# Nanobody interface review: indolepyruvate oxidoreductase subunit beta

The target is the beta subunit of indolepyruvate oxidoreductase from Veillonellaceae, or possibly one domain of it. The site spans helices and neighbouring loops and strands, mixing nonpolar and charged side chains.

Target sequence: MSDVTSVLFVGVGGQGTILASKILTIGLIEHGYDVKMSEVHGMSQRGGSVSTQVRFGKKVYSPIIGEGSADILVSFEEMEAARYARFLKKGGKMVVNTTQIPSLPVLSGACQYPQGIIAELKKHVPVRDLDATKIATDLGNPKSANVVLLGALIEALGLHDIDWKSIIAKTVKPAFVDINLKAFDAGMAAARQ

Starting nanobody: EVQLVESGGGLVQPGGSLTLSCAASGFTSNTDPFAWYRQAPGKKRELVAGIFEFGIAMYMDSVKGRFTISRDNAKNSVYLQMNSLRAEDTAVYYCAREEFVEEEGEFLIHWGQGTLVTVSS

All structures and binding changes here are computed predictions, not measurements. Numbering is sequential along each chain and follows no antibody scheme. Each variant is built on and compared with the baseline, the best design so far.

## CDR2 and CDR3 along the target helices

The first mutation is Met58 to Tyr in CDR2, where methionine touches target Met79, Val106, Leu107 and Pro114. This variant is predicted to engage the target far more strongly than the starting design, and it becomes the baseline. Tyrosine keeps only the Met79 and Pro114 contacts, so the gain may reflect the fit of a rigid ring or accompanying shifts, such as binder Ile56 reaching target Ala82.

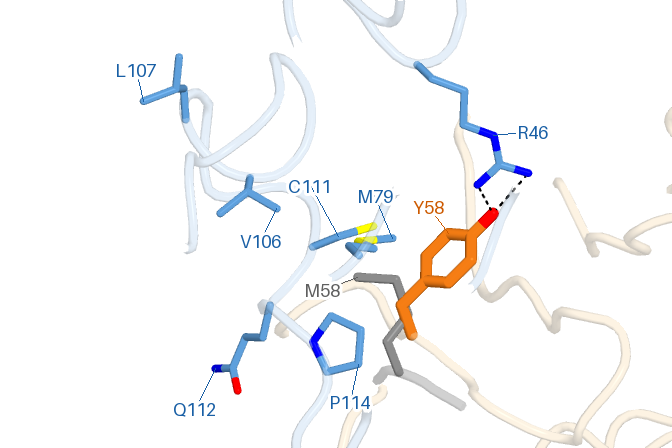
Met58 to Tyr near target Met79, Val106 and Pro114, with the old side chain gray, the new one orange and target residues blue. Each close-up shows one of several predicted models, with close polar atoms joined by dashes; the discussion ignores those that don't recur across predictions.

Phe100 to Ile replaces a CDR3 ring that rests on target Phe87. Carrying it, the binder is expected to attach far less firmly. Isoleucine touches target Tyr84 and Phe87, but binder Glu98 loses its salt bridge and backbone hydrogen bond to target Arg86. The ring may help hold CDR3 in position.

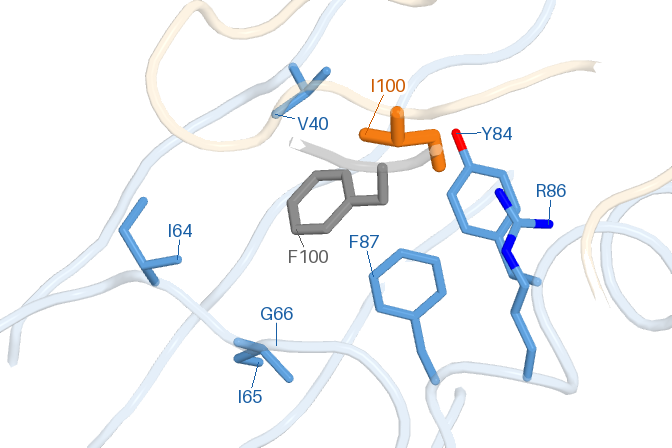
Phe100 to Ile near target Tyr84, Arg86 and Phe87.

In CDR2, Phe52 to Arg changes a residue lying against target Met79, Ala82 and Arg83. Introduce it and the prediction is a large decline in binding. The binder cannot be placed reliably, so its new contacts are unknown. A positive charge probably suits this largely nonpolar patch beside Arg83 poorly.

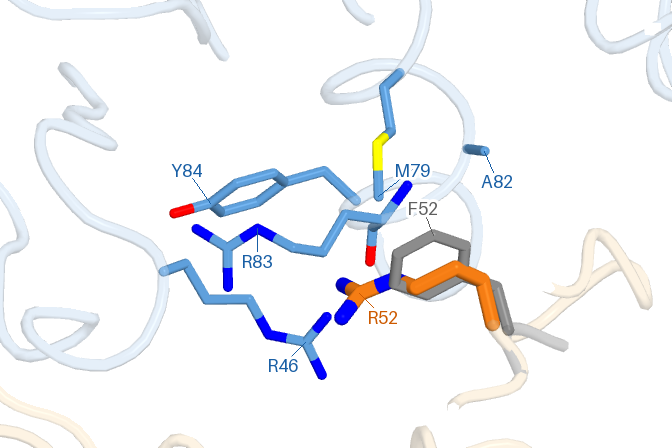
Phe52 to Arg, laid onto the baseline's pose, near target Met79, Ala82 and Arg83.

## CDR1 beside target Glu67 and Arg86

Asp32 to Gly removes a CDR1 side chain that forms a salt bridge with target Arg86 but also sits near the like charge of target Glu67. Should the binder carry this mutation, its predicted affinity rises, and Gly32 joins the baseline. Glycine only grazes Arg86. Relief of crowding and repulsion, or added backbone freedom, may outweigh the lost salt bridge.

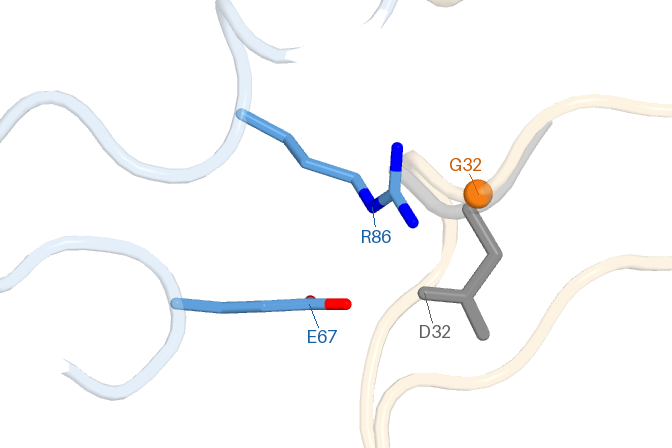
Asp32 to Gly beside target Glu67 and Arg86.

Thr31 to Leu alters the adjacent CDR1 residue, which lightly brushes target Glu67 and Arg86. The variant is modelled to engage the target about as strongly as the baseline, so Thr31 stays. Leucine retains only a faint contact with Arg86, suggesting that its extra nonpolar surface finds little to cover.

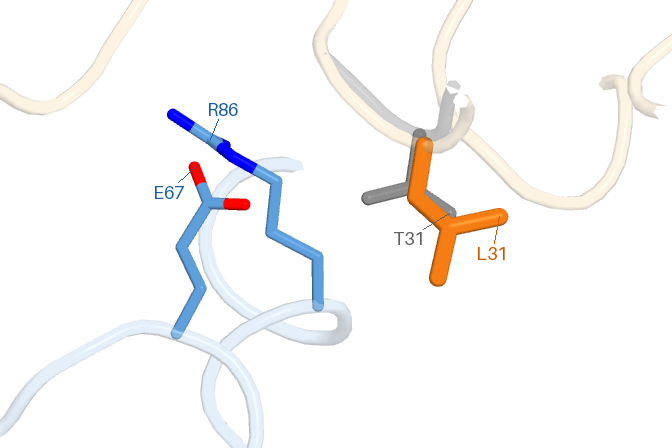
Thr31 to Leu beside target Glu67 and Arg86.

## The surfaces around target Pro114 and Arg86

Tyr58 to His puts a smaller, more polar ring where the binder's tyrosine meets target Met79 and Pro114. With histidine, the binder is expected to attach less firmly. Only the Pro114 contact remains, and binder Glu98 loses its salt bridge to target Arg83. Histidine probably covers this nonpolar surface less well.

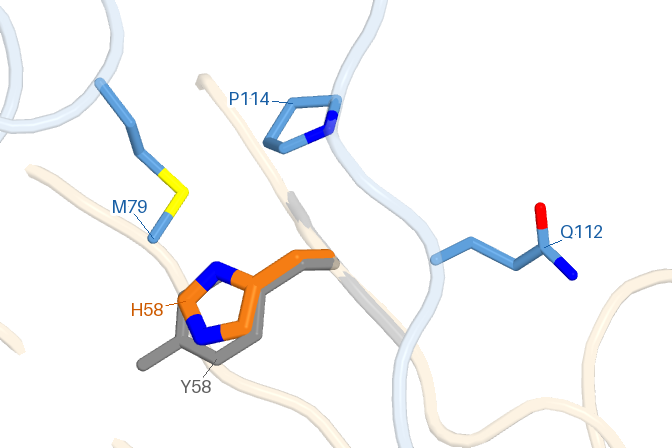
Tyr58 to His near target Met79, Gln112 and Pro114.

Gly32 to Glu returns an acid to CDR1, where glycine just reaches target Arg86. Make this mutation and computed binding declines. Glutamate lies against Arg86 but brings negative charge close to target Glu67. Its bulk and charge seem to cost more than is gained elsewhere, including a salt bridge from binder Glu98 to target Arg46.

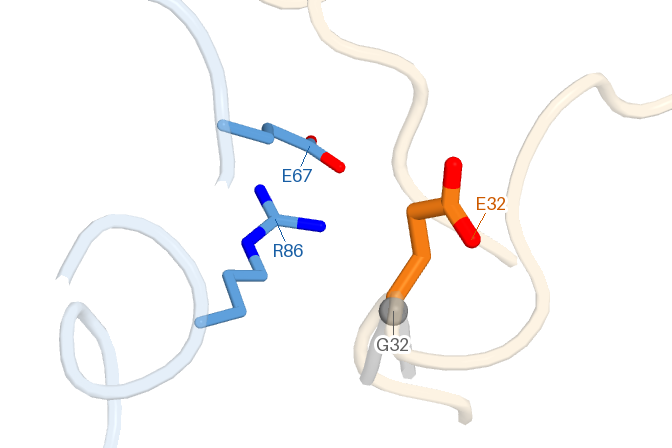
Gly32 to Glu beside target Glu67 and Arg86.

Glu53 to Leu changes a CDR2 residue that leans on target Arg86 and hydrogen-bonds to its backbone. With leucine here, predicted affinity rises, and the mutation is carried forward. Leucine still contacts Arg86 without the hydrogen bond, and may suit the nonpolar stretch of that side chain. Binder Ile56 and Ile109 gain contacts with target Ala82 and Gln45, respectively. The salt bridge from binder Glu98 to target Arg83 disappears here too, so its loss alone is a poor guide to outcome.

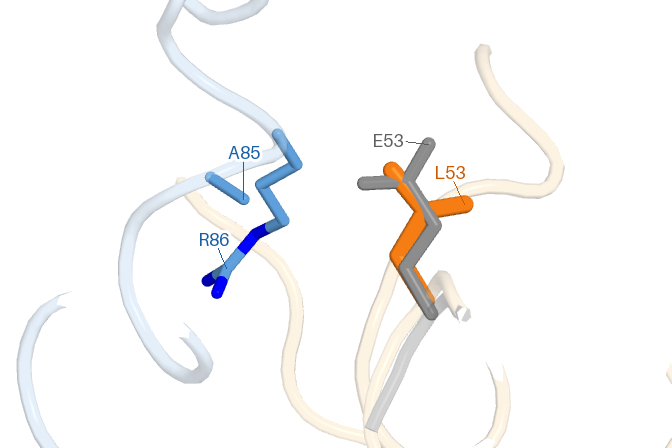
Glu53 to Leu near target Ala85 and Arg86.

## CDR3 at the target strands and Ile64

Gly105 to Asn adds a side chain where CDR3 skims target Val40 and Ile64. The variant is predicted to engage the target more strongly and becomes the baseline. Asparagine hydrogen-bonds to target Ser38 and Gln53 and rests against Ile64. Its amide probably anchors the loop to these polar strand residues.

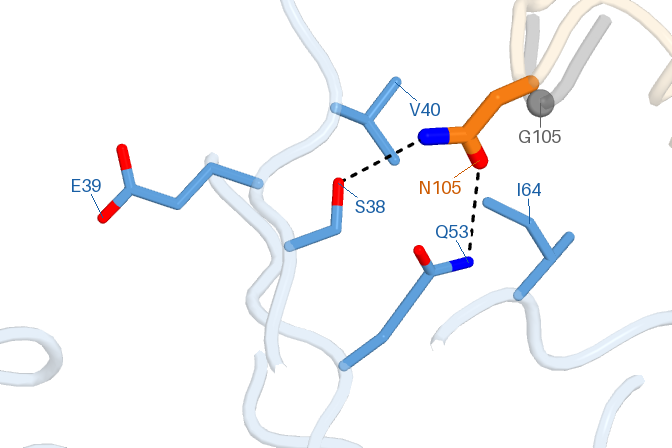
Gly105 to Asn near target Ser38, Val40, Gln53 and Ile64.

Phe100 to Tyr adds a hydroxyl to the binder ring that now touches target Ile64 and Phe87. Carrying tyrosine, the binder is expected to attach about as firmly, and Phe100 stays. The new residue keeps Phe87, meets target Glu67 and hydrogen-bonds to target Gln53. Together with the isoleucine result, this suggests that the ring matters more than an extra polar contact.

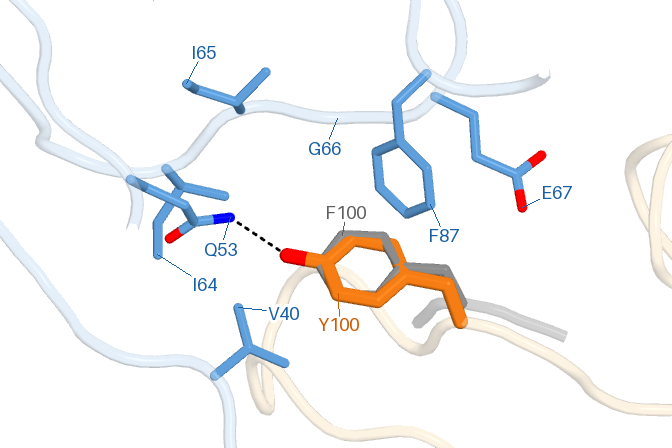
Phe100 to Tyr near target Gln53, Ile64, Glu67 and Phe87.

## CDR1 and the target's Glu67 loop

Ser29 to Trp replaces a small CDR1 residue that hydrogen-bonds to target Glu67. Should the binder carry it, predicted affinity holds roughly steady, and Ser29 is retained. Tryptophan lies against Glu67 without the hydrogen bond, so the position appears tolerant of either kind of contact.

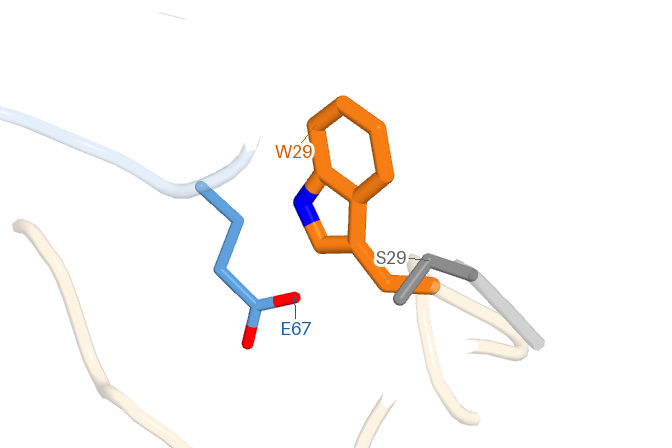
Ser29 to Trp beside target Glu67.

Gly32 to Trp places the same large ring where the binder's glycine scarcely meets target Arg86. The mutation gives a variant modelled to engage the target far less strongly than the baseline. Tryptophan touches Arg86 and hydrogen-bonds to target Glu67, but binder Thr31, Phe54 and Ile56 lose contacts with target Arg86, Ala85 and Leu121, respectively. The bulk probably displaces both CDR1 and CDR2.

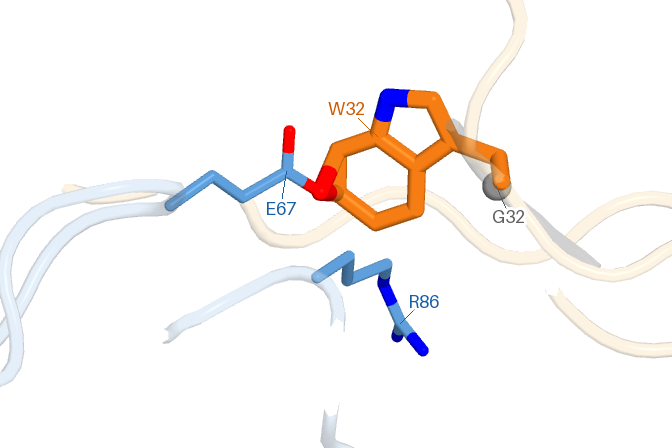
Gly32 to Trp beside target Glu67 and Arg86.

## The CDR2 face

Phe54 to Ser removes a binder ring that sits against target Ala85, Leu121 and His124. Carrying serine, the binder is expected to attach far less firmly. Serine merely brushes target Glu120, and binder Ile56 loses target Ala82 and Leu121. The ring likely both covers the helical surface and helps seat its neighbour.

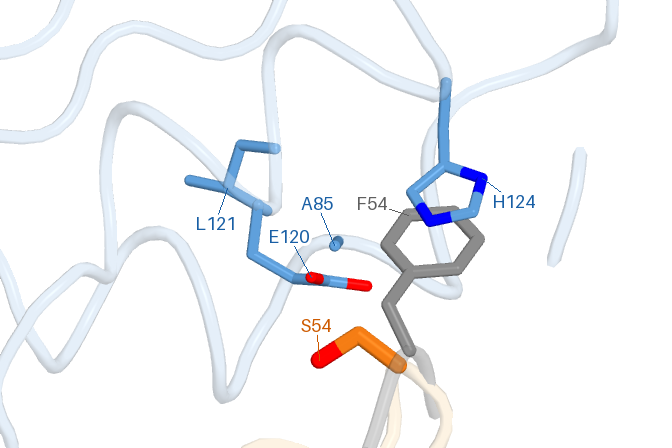
Phe54 to Ser near target Ala85, Glu120, Leu121 and His124.

Phe52 to Lys puts a flexible, charged chain in place of the binder ring on target Met79, Ala82 and Arg83. Introduce it and predicted binding declines steeply. As with arginine, no dependable bound arrangement emerges to show contacts. Both results suggest a cost from losing the ring, adding positive charge, or both.

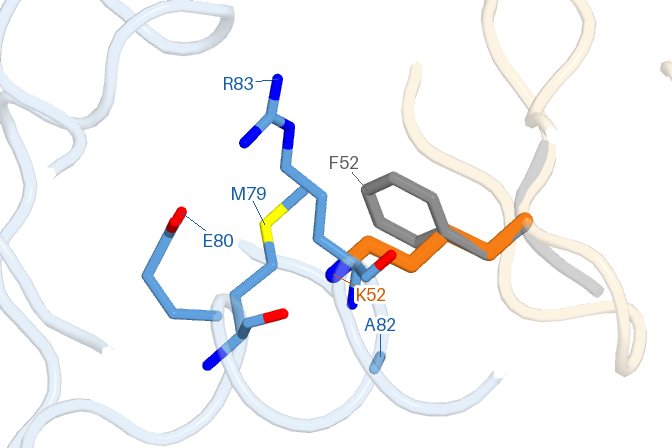
Phe52 to Lys, laid onto the baseline's pose, near target Met79, Ala82 and Arg83.

Tyr58 to Ser shortens a binder residue now touching target Met79, Val106 and Pro114. Should the binder carry serine, its computed affinity falls. Serine reaches only Pro114, and new framework contacts from binder Tyr37 and Leu47 apparently do not compensate. As with histidine, poorer coverage of the nonpolar patch is the likely cause.

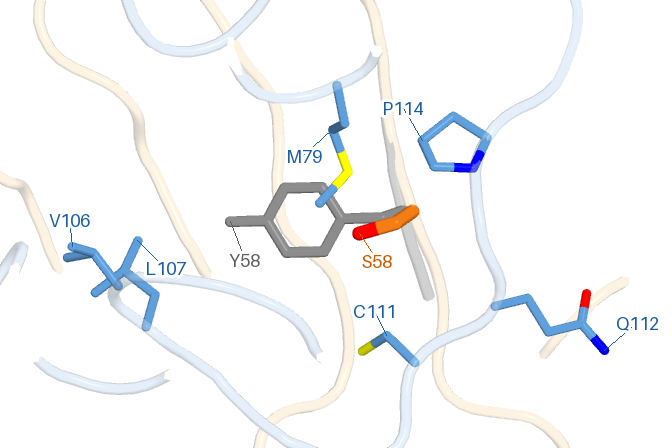
Tyr58 to Ser near target Met79, Val106 and Pro114.

## CDR1 facing target Arg86

Gly32 to Tyr adds a phenol ring where the binder's glycine has only a glancing contact with target Arg86. This variant is predicted to engage the target far less strongly than the baseline. Tyrosine rests on target Glu67, while binder Ser29 loses its hydrogen bond to that residue and binder Thr31 loses contact with Arg86. Bulk again seems to disturb the loop.

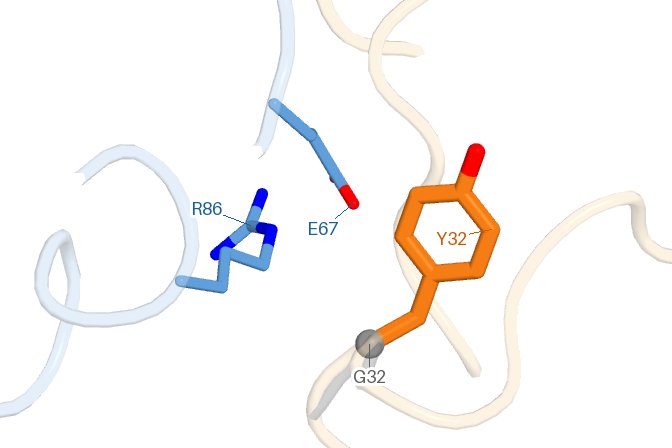
Gly32 to Tyr beside target Glu67 and Arg86.

## The whole interface

The best design combines Met58 to Tyr, Asp32 to Gly, Glu53 to Leu and Gly105 to Asn. It is predicted to bind far more strongly than the starting nanobody, with a confidently modelled interface.

Final sequence: EVQLVESGGGLVQPGGSLTLSCAASGFTSNTGPFAWYRQAPGKKRELVAGIFLFGIAYYMDSVKGRFTISRDNAKNSVYLQMNSLRAEDTAVYYCAREEFVEEENEFLIHWGQGTLVTVSS

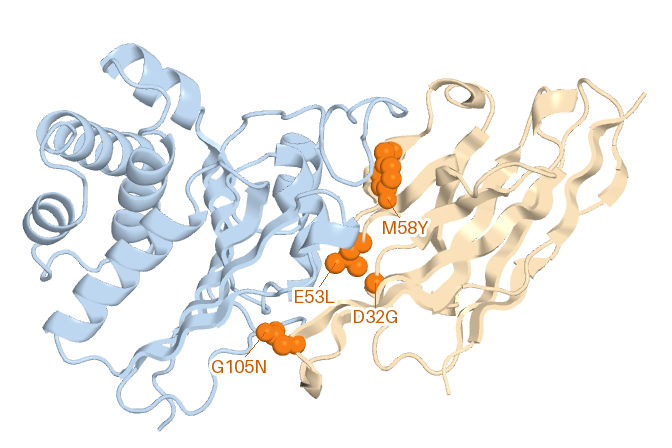
The final complex, with the target pale blue, the binder pale orange and side chains that differ from the start as orange spheres.

The predictions favor a largely nonpolar CDR2, with Phe52 on target Met79, Ala82 and Arg83, Phe54 on target Ala85, Leu121 and His124, and Tyr58 across target Met79, Val106 and Pro114. Leucine is preferred to glutamate at binder position 53. Binder Ile56 also lies against the helices, though no variant tests it.

In CDR3, they favor an aromatic ring at position 100 against target Phe87, and Asn105 for hydrogen bonds to target Ser38 and Gln53. Binder Glu98, also untested, pairs with target Arg46, Arg83 and Arg86 in the final model. In CDR1, they favor glycine at position 32, while the mutations tried at 29 and 31 make little difference.

On these predictions, the binder should avoid acidic or bulky residues at 32, positively charged replacements for Phe52, smaller polar residues at 54 or 58, and loss of the ring at 100.